Designing a nanobody against a DUF4440 protein

The target is a DUF4440 domain-containing protein from Psychrosphaera: MSLLLALALFTSAELASKNVAVEAQTNAEPQYQPVQQLFDGMREHNAEKIANAFVKGATLVRAKQTGQLKDTNISMFASSIAKRKKDYMDEQIIDYRIETFGNMANIWTYFVFYFNGNISHCGVNSIHVIQQDNDWKIAHLMDSAYQGNCEDFIEQYQPK

The starting nanobody, numbered sequentially along its chain: QVQLVESGGGLVQAGGSLRLSCAASGFPLNARTLHWYRQAPGKEREWVAAILADGGGSHYADSVKGRFTISRDNAKNTVYLQMNSLKPEDTAVYYCNVYERKGYVALKEYWGQGTQVTVSS

Folding the sequences together gives this model.
Amino acid sequence: MSLLLALALFTSAELASKNVAVEAQTNAEPQYQPVQQLFDGMREHNAEKIANAFVKGATLVRAKQTGQLKDTNISMFASSIAKRKKDYMDEQIIDYRIETFGNMANIWTYFVFYFNGNISHCGVNSIHVIQQDNDWKIAHLMDSAYQGNCEDFIEQYQPK
Amino acid sequence: QVQLVESGGGLVQAGGSLRLSCAASGFPLNARTLHWYRQAPGKEREWVAAILADGGGSHYADSVKGRFTISRDNAKNTVYLQMNSLKPEDTAVYYCNVYERKGYVALKEYWGQGTQVTVSS
Repeated sequence: MSLLLALALFTSAELASKNVAVEAQTNAEPQYQPVQQLFDGMREHNAEKIANAFVKGATLVRAKQTGQLKDTNISMFASSIAKRKKDYMDEQIIDYRIETFGNMANIWTYFVFYFNGNISHCGVNSIHVIQQDNDWKIAHLMDSAYQGNCEDFIEQYQPK
Repeated sequence: QVQLVESGGGLVQAGGSLRLSCAASGFPLNARTLHWYRQAPGKEREWVAAILADGGGSHYADSVKGRFTISRDNAKNTVYLQMNSLKPEDTAVYYCNVYERKGYVALKEYWGQGTQVTVSS
């Protein structure tokens, strides 16, 4: 039986290219893509990248310590971030979980926000995403700030 | 083993130039954000510069804008900090830093051992 002859034709370059593609595919969570796009857009001061992470009609909300909701216009948020070209706004996710049901998913992220290289604040994003055509988009994002010390937050929530 | 190694530090007169290198082994830098920090004796660590992944650009602290340039050479798995018009207040140990990642999660930070830059008047 000569099944071994069918495998003899791969070159080193073809195998390396194939391995890279396999790694990219096995690590992909497409539901998370718009969340990553939002944070990358903020780092890059790219208003279009930020706004396009959201579906039309999406909401961006802060759960204030007072128990009130602060509603934010996404287009104005994106524009205001893009204008701050001298600032480095770096949101890092230290853990997350995803629950997917058909064209909808919940994403719970533990974040630490760095402003110009220093920790500014930390907390949780509660995010709903929907599948629109072949892409996932944010339909709702609510964040809440941790009221304690962010070094303690990192120790508590970052995986070992 | 995952390691970051800084090099290129030394003694230089004010107004001079140095180029620092941060070489990575054990993982590729090409899709990673890398930061430079510095720490002078008796002071808190200070962020200096960042280079984003995938051509996303670079950022600089106000104290070094226009004098320092961060760049990446993916073929050498190395990030550089070109430091021009050096001042005595630039004297510090310079560290490079990246996050260890698992998927989208930033786990722990990797730090190099640091390279000393001394700027004399």

Every structure and every effect on binding described here is a computational prediction, not a measurement.

What does R101T, in the binder's CDR3 loop, do to the starting design?

Prediction: The modelled interface deteriorates sharply. R101 hydrogen-bonds to target Q92, and with threonine there the binder cannot be placed reliably. Threonine may be too short to stand in for arginine. The starting design remains the current lead.

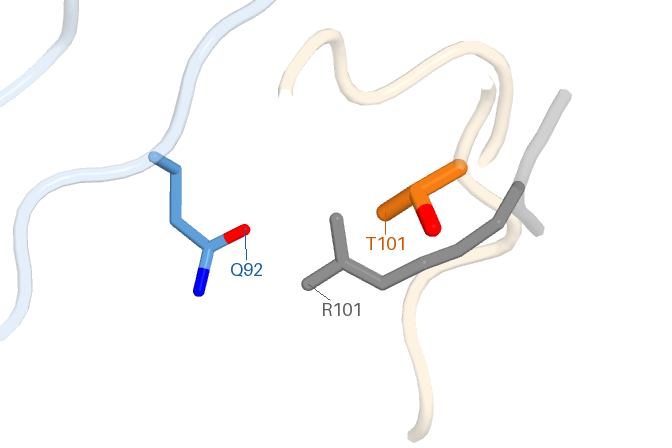
R101T laid onto the earlier pose near target Q92, with the old side chain gray, the new one orange and target residues blue. Here and below, any dashes link polar atoms that lie close in one sampled model; the description keeps to bonds found in a majority of the models.

How does L52P, in CDR2, fare?

Prediction: It scores far below the current lead. L52 rests against target R43 and Y88, whereas the variant has no dependable binding position. Proline removes much of that nonpolar surface and restricts the backbone, and either effect could be responsible.

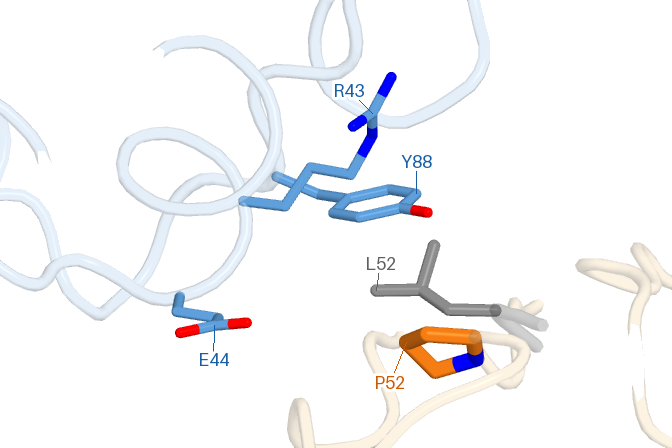
L52P with target R43, E44 and Y88.

What happens with L52P+A106G, which also alters CDR3?

Prediction: The pair underperforms heavily in silico, leaving the complex uncertain. Binder A106 lies against target Q92 and uses its backbone to hydrogen-bond with target I93 and Q158. Glycine might loosen this stretch, but L52P alone already causes a large drop, so the effect of A106G is unknown.

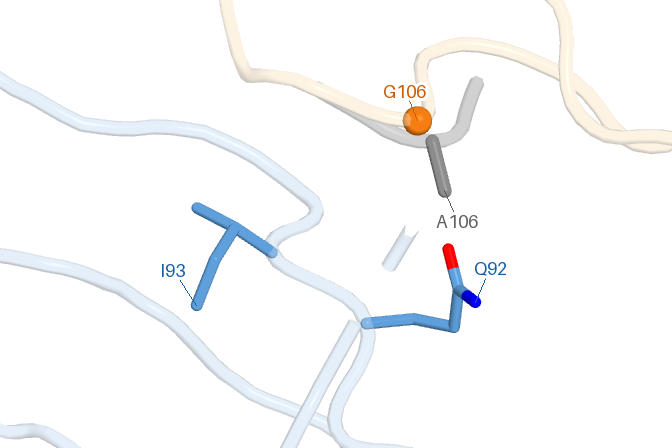
A106G with target Q92 and I93.

What comes of L52I+V105T, in CDR2 and CDR3?

Prediction: This variant falls far below the current lead, with no convincing fit to the target. Isoleucine moves the branch point of the side chain facing target R43 and Y88. Threonine adds a hydroxyl where binder V105 nestles against target I94, D95 and Y96. Size is preserved, so shape or polarity may matter, though neither substitution can be singled out.

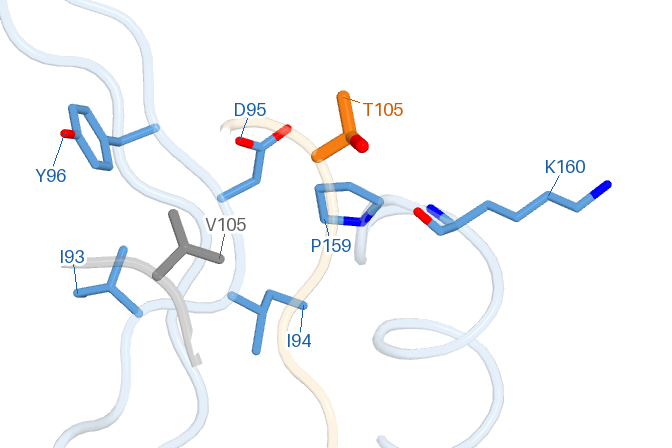
V105T laid onto the earlier pose, near target I94, D95, Y96 and P159.

How does CDR3 respond to Y104W?

Prediction: The modelled interface deteriorates greatly. Y104 sits against target Y32, Q36 and Y96, but the tryptophan variant yields no trustworthy arrangement. Its larger double ring may not fit that surface.

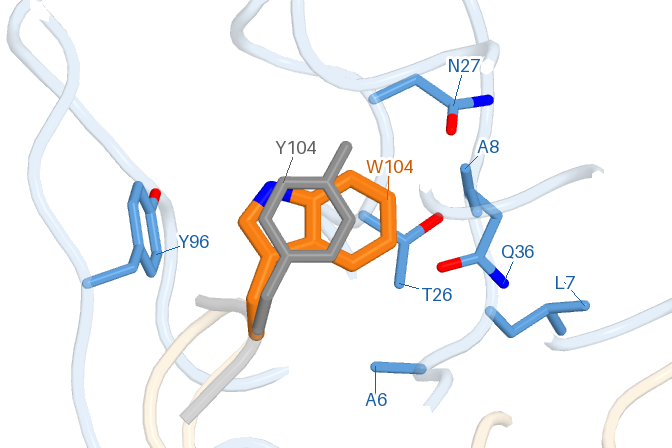
Y104W with target residues including N27, Q36 and Y96.

What about V105Y, one position along?

Prediction: It underperforms in silico. The binder adopts a different pose, with tyrosine meeting target E29 and Y96 and giving up valine's contacts with I94 and D95. The ring is plausibly too bulky for the original site.

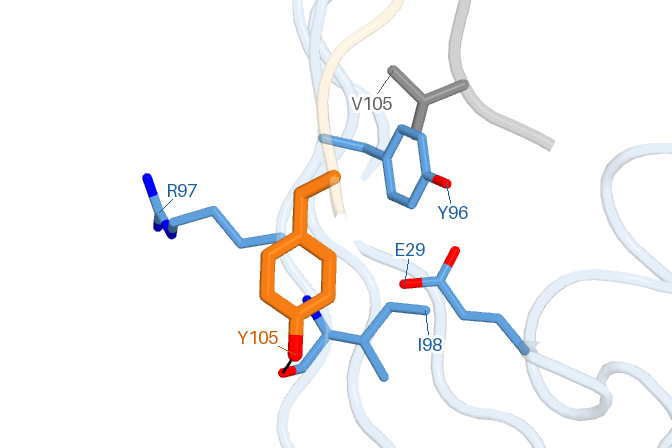
V105Y with target E29, Y96, R97 and I98, the old binder laid onto the new pose.

What is the effect of L107H, also in CDR3?

Prediction: It scores about level with the current lead and is not kept. L107 touches target P159 and makes a backbone hydrogen bond to Q158, while histidine only grazes Q158. The binder shifts, and its R101 switches from target Q92 to Q36. That new hydrogen bond may offset the losses.

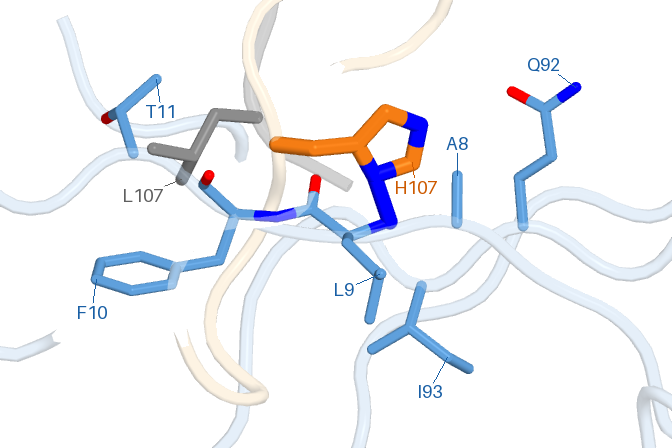
L107H with target residues including F10, Q92 and I93, the old binder laid onto the new pose.

How does the CDR3 substitution V105N compare?

Prediction: It scores below the current lead. The binder sits differently, and asparagine merely brushes target Y96, where valine covers I94, D95 and Y96. A polar amide seems poorly suited to replacing that nonpolar packing.

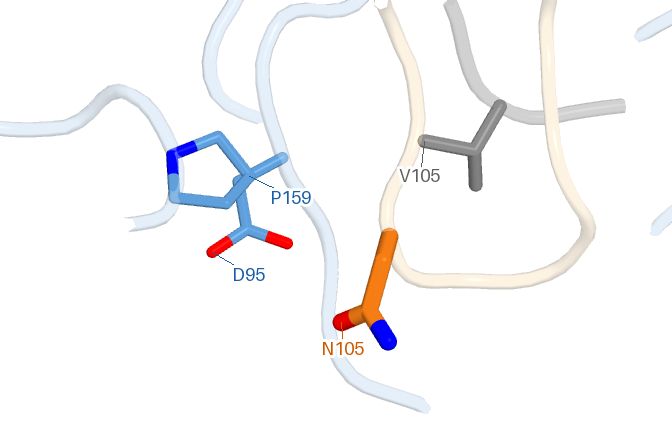
V105N with target D95 and P159, the old binder laid onto the new pose.

What follows from T33I+A50L, in CDR1 and CDR2?

Prediction: The modelled interface deteriorates severely, and no reliable complex emerges. Both original residues face target Y88, with A50 pressed against it and T33 just reaching it. Larger side chains could crowd this tyrosine, although the round does not separate their effects.

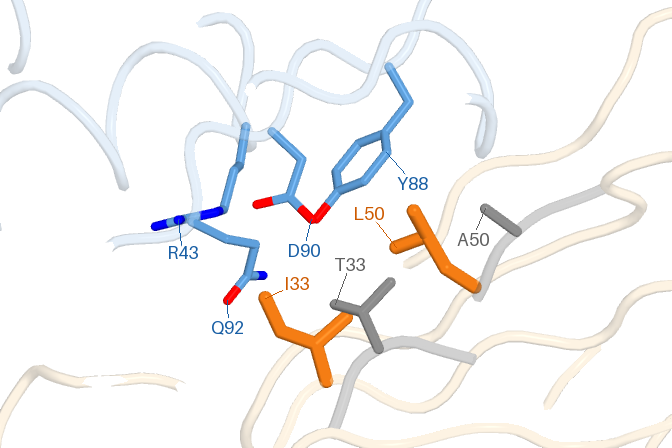
T33I+A50L with target R43, Y88, D90 and Q92.

What does V105P do in CDR3?

Prediction: The variant roughly ties with the current lead in silico, so valine stays. Proline keeps no lasting contact with target I94, D95 or Y96. The binder also shifts, losing the hydrogen bonds from its Y37, Y99 and R101 to target G117, Y114 and Q92, respectively. The contacts do not explain why this costs so little.

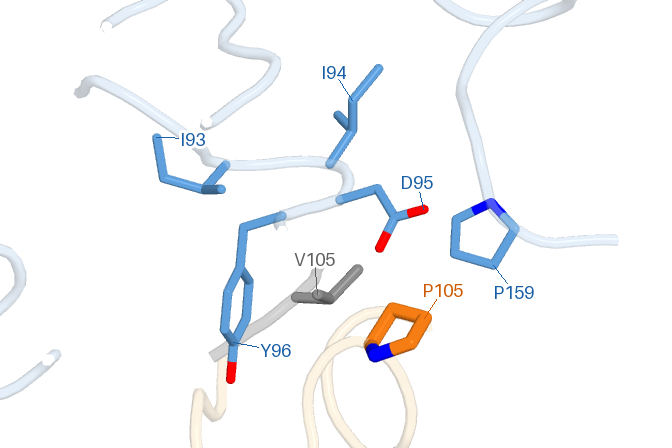
V105P with target I93, I94, D95, Y96 and P159.

How does G55S+G57V, in CDR2, turn out?

Prediction: The modelled interface improves, and this variant becomes the current lead. Neither glycine consistently reaches the target, but S55 now lies against target E44, and V57 lightly touches R43 and E44. Modest side chains probably add contact and may steady a flexible loop. The credit belongs to the pair, and both carry forward.

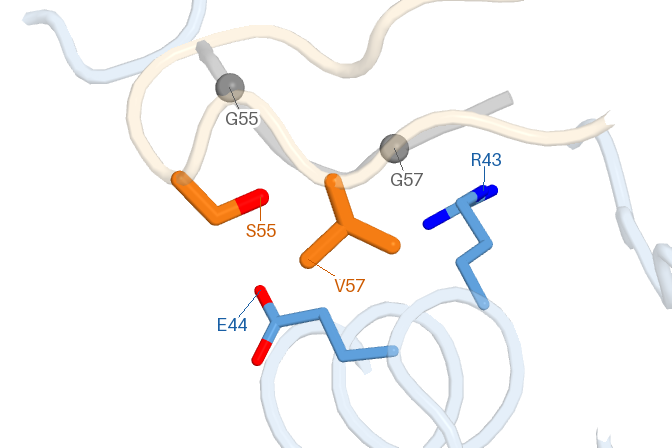
G55S+G57V with target R43 and E44.

On this background, what does Y104G do in CDR3?

Prediction: It underperforms the current lead in silico. The ring's packing against target Y32, Q36 and Y96 gives way to faint contacts with A28, Y32, Q36 and I93. The binder moves, and its A106 no longer rests on target Q92. Together with Y104W, this suggests a site sized for tyrosine.

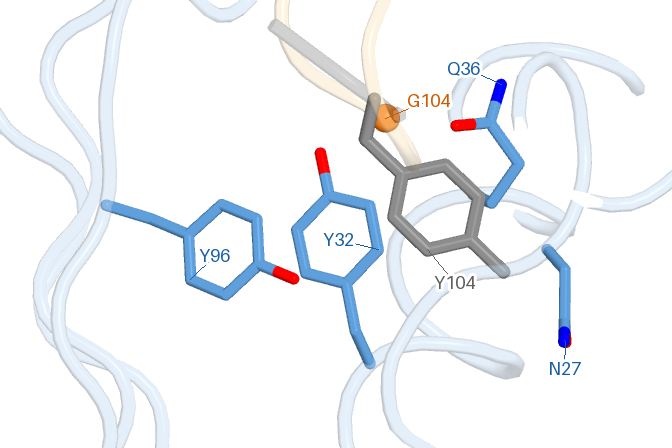
Y104G with target N27, Y32, Q36 and Y96.

What happens when CDR2 receives S55R?

Prediction: The design scores far below the current lead. Serine's contact with target E44 gives way to a complex too uncertain to interpret. Arginine might be expected to pair with that glutamate, but opposite charges also need suitable geometry, and this side chain may be too long.

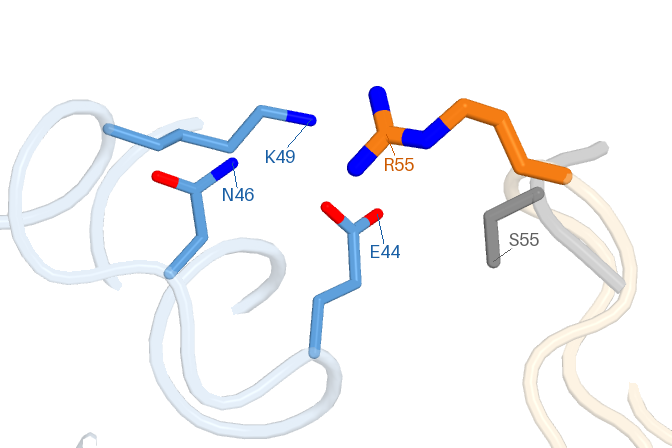
S55R laid onto the earlier pose, with target E44, N46 and K49.

How does Y99F, near the start of CDR3, fare?

Prediction: It outperforms the current lead in silico and takes its place. Removing the hydroxyl turns a hydrogen bond with target Y114 into a packing contact, while the ring stays against target Q92. The binder shifts so that its framework Y37 presses on target N116 and G117, and its R45 hydrogen-bonds to the G117 backbone. In exchange, binder W47 leaves N116 and G117, and binder L52 leaves target Y88. The benefit may come from this reseating as much as from the ring itself.

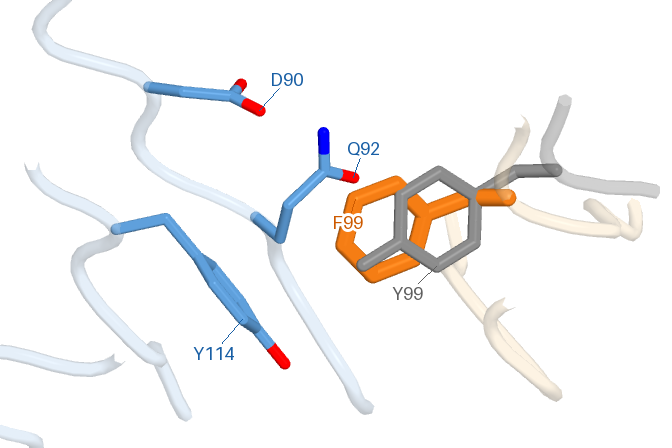
Y99F with target D90, Q92 and Y114.

With F99 in place, what comes of G56L+G103S, in CDR2 and CDR3?

Prediction: The modelled interface deteriorates steeply. Neither glycine has a stable target contact; L56 adds none, and S103 only skims target Q25 and Y96. Binder W47 and L52 recover their earlier contacts as the pose shifts, but Y37 leaves target N116 and R45 loses its hydrogen bonds to target G117 and N118. One or both glycines may allow a loop shape that supports the lead's seating.

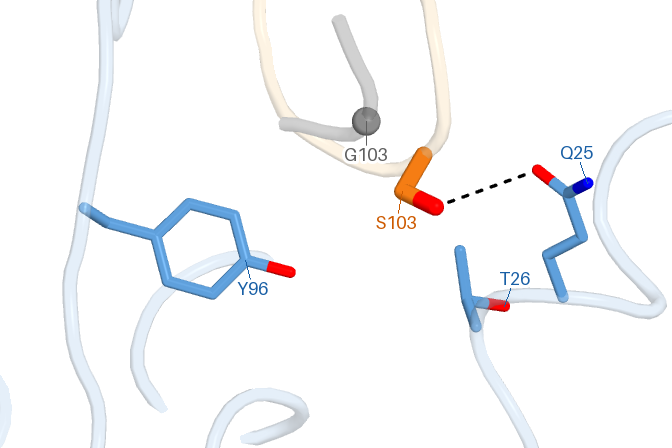
G103S with target Q25, T26 and Y96.

What is the effect of T33N, in CDR1?

Prediction: It underperforms by a wide margin in silico. Locally, a glancing contact with target Y88 becomes one with R43. The binder also shifts, separating its Y37 from target N116 and its W47 from target H45, and breaking the hydrogen bond from its R45 to target N118. These distant losses may explain the drop.

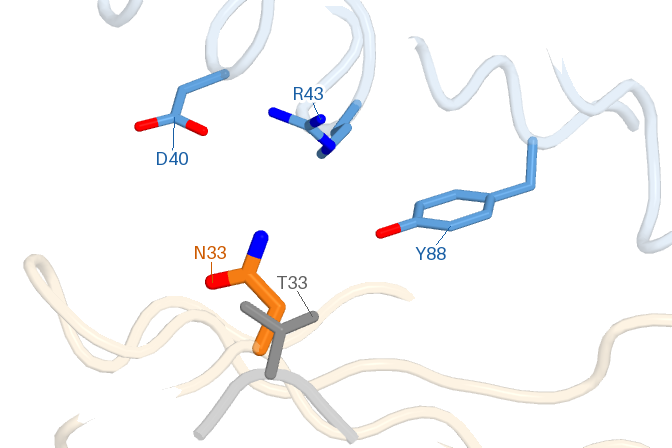
T33N with target D40, R43 and Y88.

How does L52F, in CDR2, compare?

Prediction: It scores below the current lead. Phenylalanine keeps leucine's contacts with target R43 and E44 and adds D40, while binder W47 and S55 also gain packing. Yet the accompanying shift takes binder Y37 off target N116 and breaks the bonds from binder R45 to target G117 and N118. The extra packing apparently does not repay those framework losses.

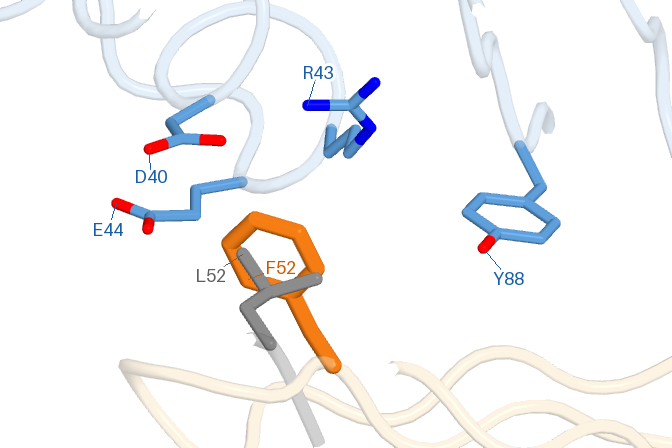
L52F with target D40, R43, E44 and Y88.

The best design overall carries G55S+G57V+Y99F and scores far above the start, with a confidently predicted interface. Its sequence is: QVQLVESGGGLVQAGGSLRLSCAASGFPLNARTLHWYRQAPGKEREWVAAILADSGVSHYADSVKGRFTISRDNAKNTVYLQMNSLKPEDTAVYYCNVFERKGYVALKEYWGQGTQVTVSS

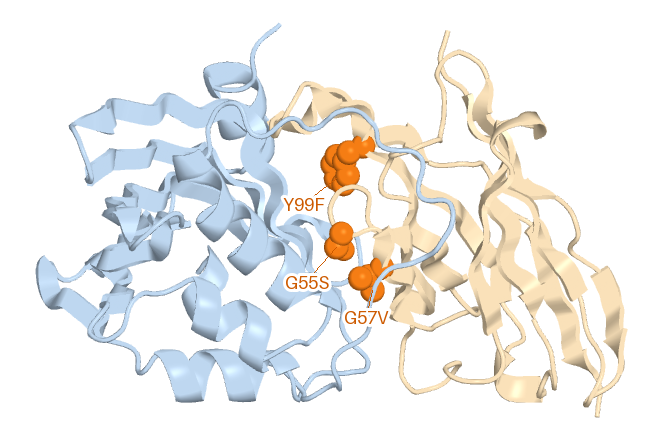
The final complex, with the target pale blue, the binder pale orange and the side chains from G55S+G57V+Y99F as orange spheres.

The predictions favor a binder that engages this target with both loops and framework. In CDR3, they prefer phenylalanine at 99 against target Q92 and Y114, arginine over threonine at 101, and tyrosine at 104 against target Y32, Q36 and Y96. Position 105 suits a compact nonpolar residue, with valine and proline about equal. The backbone of A106 hydrogen-bonds to target I93 and Q158, while position 107 tolerates histidine.

Binder H35, W47 and the small A50 surround target Y88, with threonine the preferred neighbor at 33. Along target R43 and E44, the models favor modest side chains: leucine at 52, and serine at 55 paired with valine at 57. In the final model, S55 hydrogen-bonds to target E44, as does binder H59 through that residue's backbone. Framework Y37 and R45 hold the target loop from N116 to N118, though their importance is inferred, since neither is substituted.

The predictions discourage bulky replacements at 52, 55, 104 and 105, proline at 52, glycine at 104, and asparagine at 33 or 105. They also favor leaving the glycines at 56 and 103 alone, and avoiding changes that pull the framework away from its target loop.